# An antibody against the strands and loops of a bacterial dUTP diphosphatase

The surface that this antibody Fv covered on a bacterial dUTP diphosphatase was a patch of strands and adjoining loops, where basic and acidic side chains lay among a few leucines and valines. All structures and effects on binding described here were computed, so they are plausible estimates rather than measurements.

Target sequence: MEQPRVMRLHEAALLPTRAHEWDAGWDVHADETVVIRPGETVKVRTGIAVGVPVGQVCDVRSRSGLASRGVVVANSPGTIDAGYVGEVCVLLHNQVRELHRVNRGDRIAQLVFLPINTTPLREVNALDESERGGAGFGSTGK

Starting antibody: VH: QVQLQQPGTELVKPGASVKLSCKASGYTFTNHDMHWVKQRPGQGLEWIGHIDPHFGVTNYNEKFKRMATLTVDKSSSTAYMQLSSLTSEDSAVYYCARDSGLPPRRFEYWGQGTSVTVSS VL: EIQMTQTTSSLSASLGDRVTISCRASQDIENRLNWYQQKPDGTVKLLIYYTSKLHSGVPSRFSGSGSGTDYSLTISNLEQEDIATYFCQQSFDSPDTFGGGTKLEIK

Backbone model:
């Protein structure tokens, strides 16, 4: 599987990090300080870009710790396709009644790279009548 | 060539609202945030906030959050700022400015500014 | 929020002079400092970004330097079209903030 790439968009940008080499998610850091009021969604810049290989996608997902405090990625998962070369930005939404301050350097989301099927959809007139289809209901349960 | 067109002047009464426009051309409107900046006569510049035209997501300077509302119309490539409950302190030139789209953040192109005068 | 200070509000110089305009931040802004020129007719243009990077189309007689809290804009070989007010701006933390401006006049 081709290795994803990352680029700093300026010298002081923080690269994505993960705590363990087997973790699916790469924590991405805020490249600015912003305040998110209750019920607001704001865009937070990260100072990085990623190169997603053809045949993969990069999700921008909520971090569980931040989500447990009521701050989530609004379009979770965000989608970064192969060929996108712009800055990774995170849309954060504050679900709670307290202000949330994002400080520069805070981990605000995680990037997850996944293999995907890129073959075209094929229109059909019926879906497969497999063992599980409409005829495949648990007829053995008596 | 990037252009941001703003009307030249607006005269409004105290307590009224005004909706300022900024028509963009020469680039893909949804690829760059639009910022708004206030300048009172003889004074410096104050950042009001910005809007992402693709998602409609806004970030505001807290000082202006009670009175400013940023919107976009993607079909006409136009950004808007509505200012409400105006007082004489709001008499100023208001600029729209397009950011770089990439860090480091900077305001690469500016409109000519709209001069708003609040008078009884 | 970060305060930006331009202690010199007005500066007079002769054509051909080298002038330096200073800007101080209330905290380290890690070189996220931009310079803008506002002409007398109100037209605003970006000159310098990230302390020292020259924006496309800006004459090379403009240069920027600094670090930490102290930054400067230098105009070498001053020309008539350089009559303007110059503003620094930090883009480190929200809200973005500007210095009070330095008005440059020709003697």
């Amino acid at each position: 599987m081709e290795q994803p790439r990352v680029m700093r968009l300026h010298e002081a940008a923080l690269l994505p990090t993960r705590a363990h080499e087997w973790d699916a998610g790469w924590d991405v850091h805020a490249d600015e300080t912003v305040v998110i009021r209750p019920g607001e969604t704001v865009k937070v810049r990260t100072g990085i870009a990623v190169g997603v290989p053809v045949g993969q996608v990069c999700d921008v997902r909520s971090r569980s710790g931040l989500a447990s405090r009521g701050v989530v990625v609004a379009n979770s998962p965000g989608t970064i396709d192969a060929g996108y070369v712009g800055e990774v930005c995170v849309l954060l939404h504050n679900q709670v009644r307290e202000l949330h301050r994002v400080n520069r350097g805070d981990r605000i989301a995680q990037l997850v790279f996944l293999p995907i099927n890129t073959t075209p959809l094929r229109e059909v007139n019926a879906l497969d009548e497999s063992e599980r289809g409409g005829a495949g209901f648990g007829s053995t349960g008596k | 060539q990037v252009q941001l067109q703003q009307p030249g002047t607006e005269l409004v009464k105290p307590g009224a609202s005004v909706k300022l426009s900024c028509k963009a051309s020469g680039y893909t409107f949804t690829n760059h945030d639009m910022h708004w900046v206030k300048q009172r006569p003889g004074q410096g510049l104050e950042w009001i906030g910005h809007i992402d035209p693709h998602f409609g997501v806004t970030n505001y300077n807290e000082k202006f959050k009670r009175m400013a509302t940023l919107t976009v119309d993607k079909s006409s490539s136009t950004a808007y700022m509505q200012l409400s409950s105006l007082t004489s302190e709001d008499s100023a030139v208001y600029y729209c400015a397009r950011d770089s789209g990439l860090p480091p953040r900077r305001f690469e192109y500016w409109g000519q500014g709209t001069s708003v005068t609040v008078s009884s | 929020e970060i305060q930006m200070t331009q202690t010199t509000s007005s500066l007079s110089a002769s054509l051909g002079d080298r002038v330096t305009i200073s800007c101080r931040a209330s905290q380290d802004i890690e070189n996220r400092l931009n310079w803008y020129q506002q002409k007398p007719d109100g037209t605003v243009k970006l000159l310098i970004y990230y302390t020292s990077k020259l924006h496309s189309g800006v004459p090379s007689r403009f240069s920027g330097s600094g670090s930490g809290t102290d930054y400067s804009l230098t105009i070498s070989n001053l020309e008539q079209e350089d009559i303007a007010t110059y503003f620094c701006q930090q883009s480190f933390d929200s809200p973005d903030t500007f210095g009070g401006g330095t008005k440059l006049e020709i003697k």

Numbering runs sequentially along each chain. Antibody residues are marked heavy or light, and all others belong to the target.

At the start, heavy-chain aspartates paired with K43 and R45 on a target strand, while CDR-H3 lay against the loop carrying L9 and H10. The light chain met D31, T33 and R104. Each candidate was made from the incumbent, the best design so far, and compared with it.

## CDR-H2 along the K43 strand

The first candidate carried heavy D52E/T58V. The aspartate had rested against K43 in a salt bridge, while the threonine only grazed T41 and V42. The pair was predicted to weaken binding. No reliable pose emerged, but glutamate's extra methylene may have misplaced the charge.

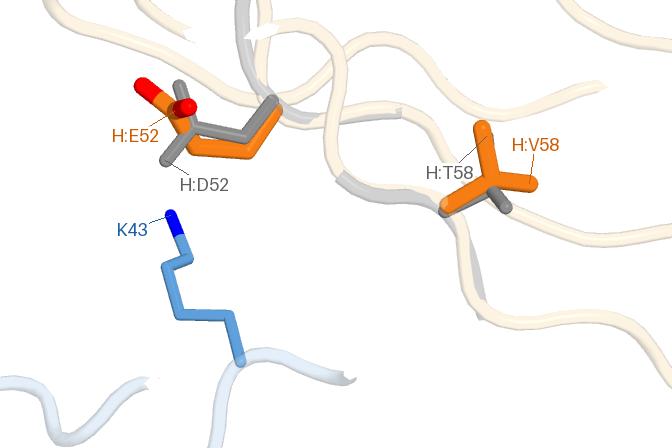
Heavy D52E/T58V laid onto the incumbent's pose near K43, with old side chains gray, new ones orange and target residues blue. In every panel, a dashed line is a polar contact in that particular model; the text follows the consensus of the predictions, so the two can differ.

Heavy N59G came with light E30D. The asparagine had leaned on V42, and the CDR-L1 glutamate had no steady partner. Predicted binding weakened, and the placement became uncertain. Glycine may have cost packing and loosened the backbone, although neither substitution was tested alone.

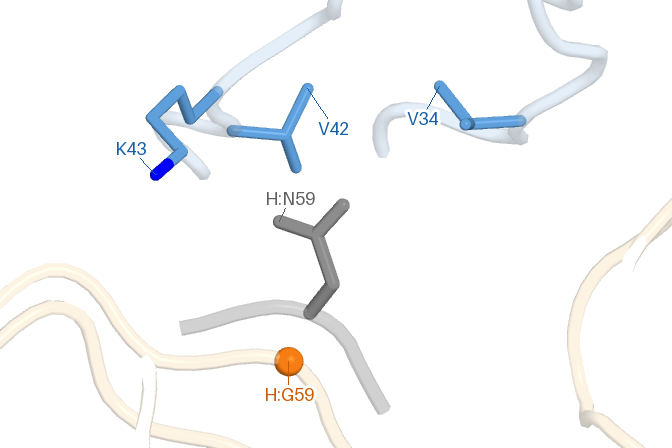
Heavy N59G beside target V34, V42 and K43.

## CDR-L3 at T33

Light D93M/S94Q changed two neighbours of T33. The aspartate had touched it and formed a hydrogen bond, while the serine bonded to it backbone to backbone. This candidate was predicted to strengthen binding greatly and became the incumbent.

Light M93 lay against T33 without the hydrogen bond, and light Q94 kept the backbone link. Light F92 traded its backbone bond to R104 for one with the backbone of T33, and light E30 gained a salt bridge to R104. Heavy P104 met H10, while heavy N59 left V42. Better backbone pairing along T33 plausibly helped, but the credit belonged to both substitutions together.

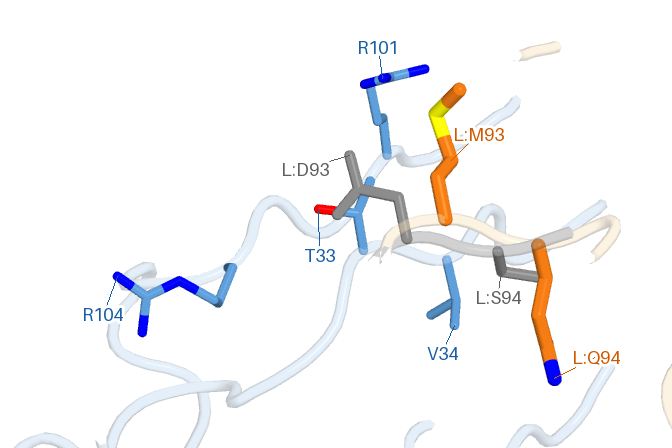
Light D93M/S94Q with target T33, V34, R101 and R104.

## CDR-H3 and the surrounding salt bridges

In heavy L102T/R105N, the leucine had only brushed R45 in the incumbent, whereas the arginine formed a salt bridge with E32. A large weakening of binding was predicted. There was no dependable pose to inspect, though losing the charge opposite E32 was a likely cause.

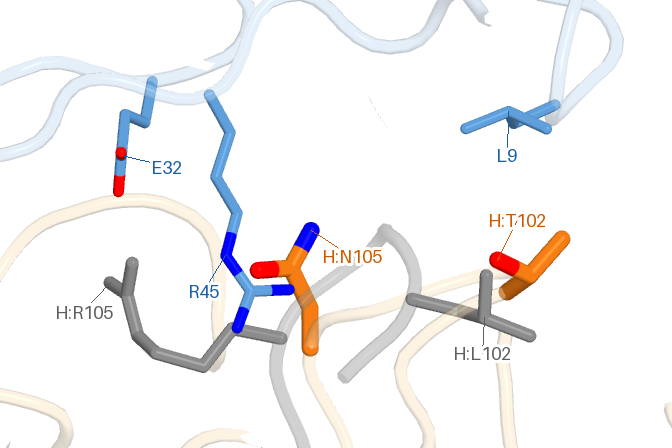
Heavy L102T/R105N near target L9, E32 and R45.

Heavy D52L/L102D removed an acidic partner of K43 and put an acid where leucine had skimmed R45. It was predicted to weaken binding sharply, and its contacts could not be assigned. Leucine resembles aspartate in shape but cannot pair with lysine's charge, a loss the new acid apparently did not offset.

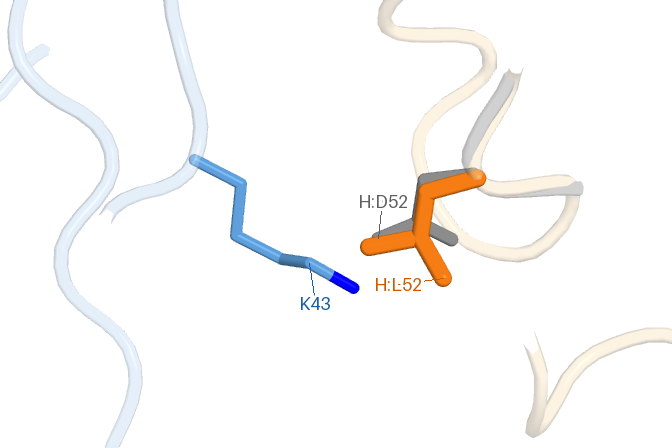
Heavy D52L overlaid on the incumbent's pose beside target K43.

The next candidate joined heavy P103H to light R32H. The proline had nestled among L9, H10, G47 and E87, and the arginine had paired with D31 close to the like charge of R104. Modelled binding became much weaker, with no settled pose. Histidine could have fitted the proline's niche poorly, or been too short and too weakly charged for D31.

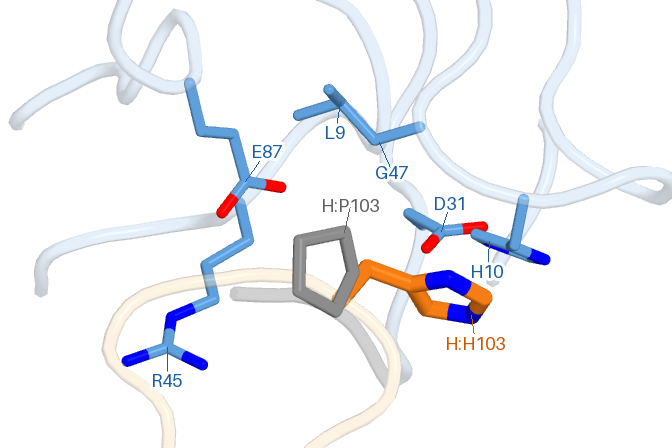
Heavy P103H on the incumbent's pose among target L9, H10, D31, R45, G47 and E87.

Heavy L102T then appeared alone, again replacing the leucine that brushed R45. Predicted binding stayed about the same, and the incumbent remained. Threonine made only glancing contact with R45 and E87. This tolerance pointed to heavy R105N as the likely source of harm in the earlier pair.

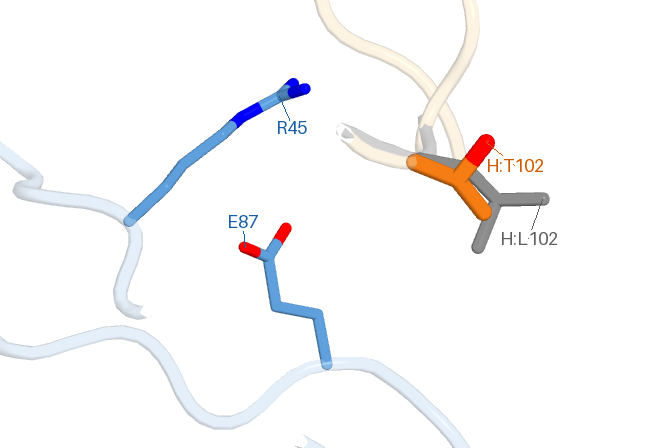
Heavy L102T beside target R45 and E87.

Heavy D99N with light R32L neutralized two salt-bridge partners, those of R45 and D31 respectively. The combination was predicted to weaken binding severely. The antibody could not be placed with confidence, and one or both charge pairs probably mattered.

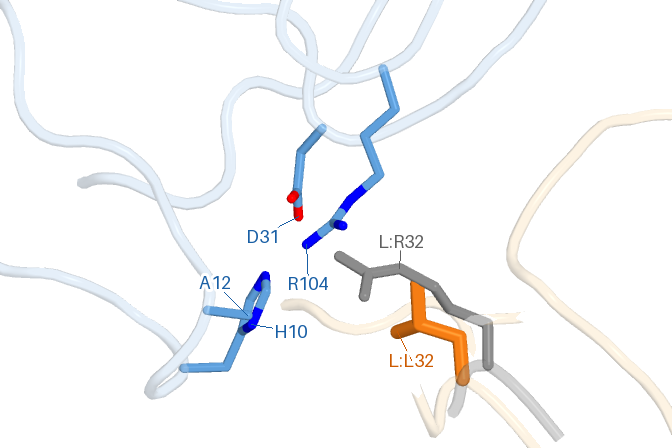
Light R32L with target H10, A12, D31 and R104.

Heavy P103F changed only the proline lying among L9, H10, G47 and E87. Much weaker binding was predicted. Although no trustworthy pose resulted, the site seemed to suit proline's compact ring and constrained backbone better than a bulky aromatic group.

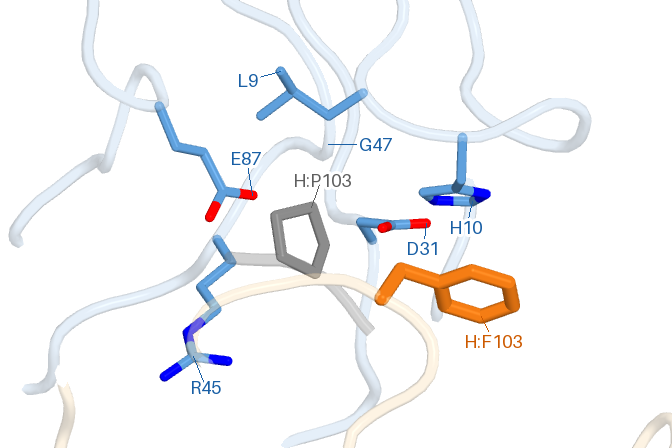
Heavy P103F amid target L9, H10, D31, R45, G47 and E87.

## The third loops and their CDR-L1 neighbour

Light D96T replaced a CDR-L3 aspartate that had no consistent contact with the target. It was predicted to strengthen binding and was carried forward. The threonine found no steady partner either. Elsewhere, heavy R105 settled against R45 despite their like charges, and heavy D33 lost its salt bridge to R45. These contacts did not explain the gain.

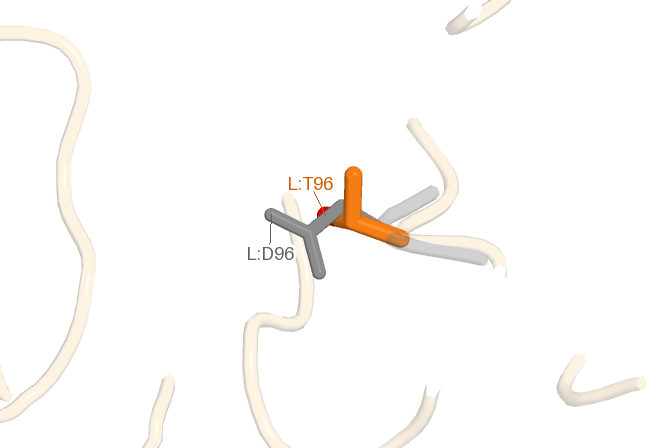
Light D96T, with no target residue near enough to be drawn.

Heavy P103F recurred in the new incumbent, where the proline still touched L9, H10, G47 and E87. Once more, computed binding weakened greatly and the pose was unresolved. The apparent preference for proline thus held in both backgrounds.

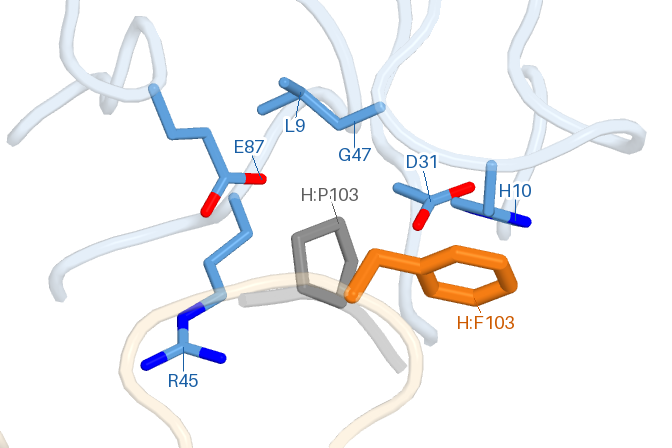
Heavy P103F superimposed on the incumbent's pose with target L9, H10, D31, R45, G47 and E87.

Heavy G101K accompanied light R32K. The glycine had lain just within reach of R45 and E87, and the arginine had paired with D31. Together they were predicted to weaken binding markedly. Yet light K32 kept the salt bridge and added a hydrogen bond to the backbone of D31, while light E30 pressed against R104. Heavy K101 had no stable contact. The contacts offered no clear cause, though a long cation near R45 may have been unfavorable.

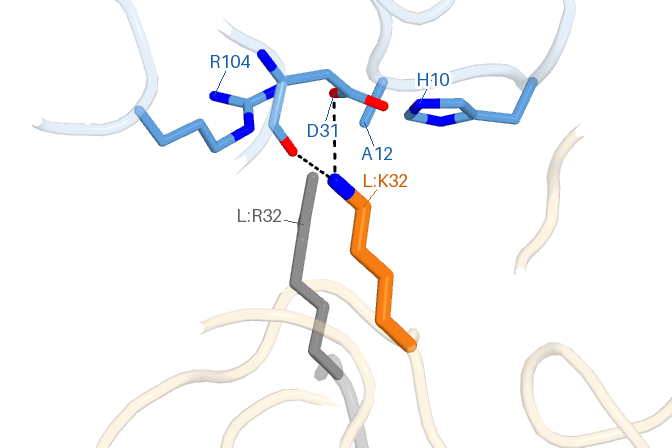
Light R32K near target H10, A12, D31 and R104.

Heavy G101A with light F92L altered the same glycine at the edge of R45 and E87, along with the phenylalanine whose backbone bonded to T33. Predicted binding strengthened, and both substitutions entered the incumbent. The alanine's contacts stayed marginal. The leucine kept the backbone bond, and both it and light E30 now lay against R104. Better packing around that arginine or a stiffer CDR-H3 could each have contributed.

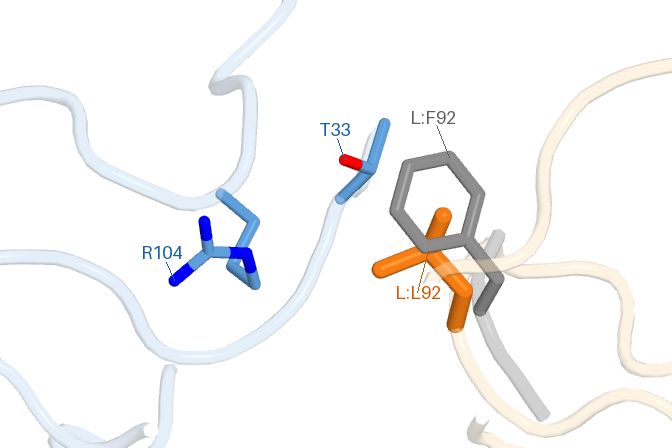
Light F92L with target T33 and R104.

## CDR-L2 at E11

Light Y50R replaced a tyrosine resting on E11. It left predicted binding essentially unchanged and was not kept. The arginine formed a salt bridge with E11 and touched H10, while light R32 gained a hydrogen bond to the backbone of D31. The new bonds may only have repaid the lost aromatic packing and the cost of stripping water from the charges.

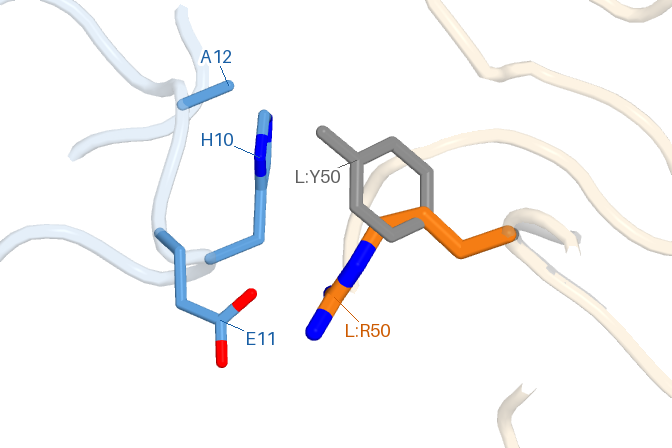
Light Y50R beside target H10, E11 and A12.

## The strand residues K43 and V34

Heavy D52N was combined with light Q94M. The aspartate had paired with K43, and the glutamine had bonded to the backbone of T33 while touching V34. This candidate was predicted to weaken binding. Methionine preserved both of glutamine's contacts, but asparagine scarcely reached K43, making the lost salt bridge the likelier cause.

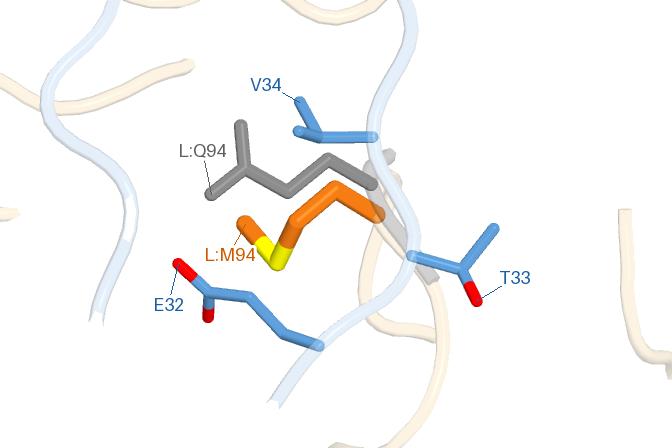
Light Q94M with target E32, T33 and V34.

Heavy D33Q, in CDR-H1, took the charge from the other salt-bridge partner of K43. The prediction was for far weaker binding, without a reliable pose. Because this substitution stood alone, it suggested that a longer, neutral amide could not stand in for the aspartate.

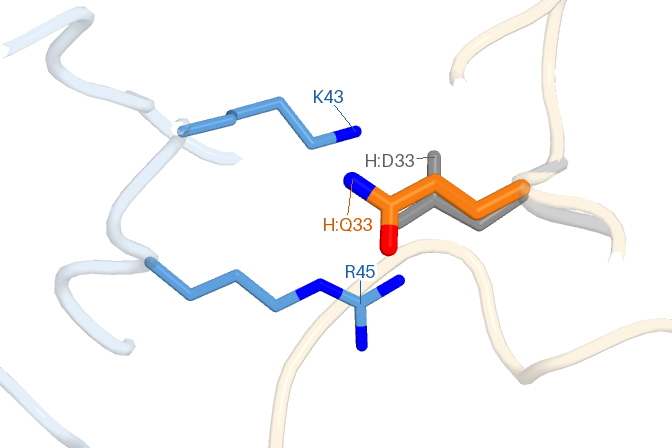
Heavy D33Q set onto the incumbent's pose near target K43 and R45.

## The whole interface

The best design carried heavy G101A and light F92L/D93M/S94Q/D96T. Together these were predicted to strengthen binding greatly over the start, and the interface was modelled with confidence.

Final antibody: VH: QVQLQQPGTELVKPGASVKLSCKASGYTFTNHDMHWVKQRPGQGLEWIGHIDPHFGVTNYNEKFKRMATLTVDKSSSTAYMQLSSLTSEDSAVYYCARDSALPPRRFEYWGQGTSVTVSS VL: EIQMTQTTSSLSASLGDRVTISCRASQDIENRLNWYQQKPDGTVKLLIYYTSKLHSGVPSRFSGSGSGTDYSLTISNLEQEDIATYFCQQSLMQPTTFGGGTKLEIK

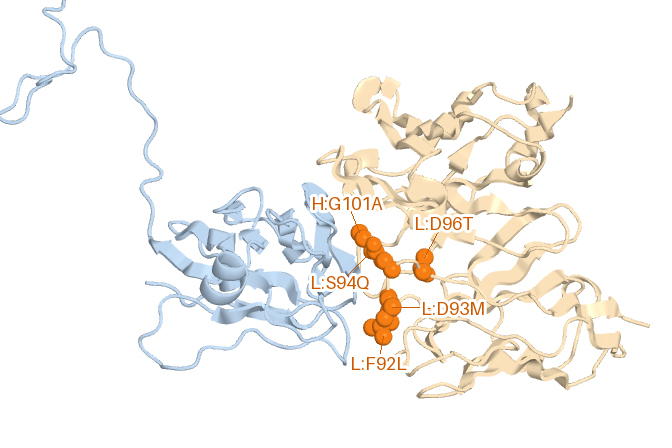
The final complex, with the target pale blue, the antibody pale orange and side chains that differ from the start as orange spheres.

The predictions favored a binder that answered the target's charges: aspartates at heavy 33 and 52 for K43, and arginine at heavy 105 for E32. Heavy D99 opposite R45 and light R32 opposite D31 also appeared worth keeping, although they were changed only in pairs. The niche by L9 and H10 favored proline at heavy 103.

Along T33, the preferred CDR-L3 offered backbone hydrogen bonds and uncharged packing groups, with leucine, methionine and glutamine at light 92 to 94. Threonine was preferred to aspartate at light 96, and a small residue suited heavy 101. Heavy 102 tolerated threonine and light 50 tolerated arginine, neither with any predicted gain. The changes to avoid were neutralizing the established salt bridges, putting an aromatic ring at heavy 103 and, less certainly, lengthening heavy D52 or placing lysine at heavy 101.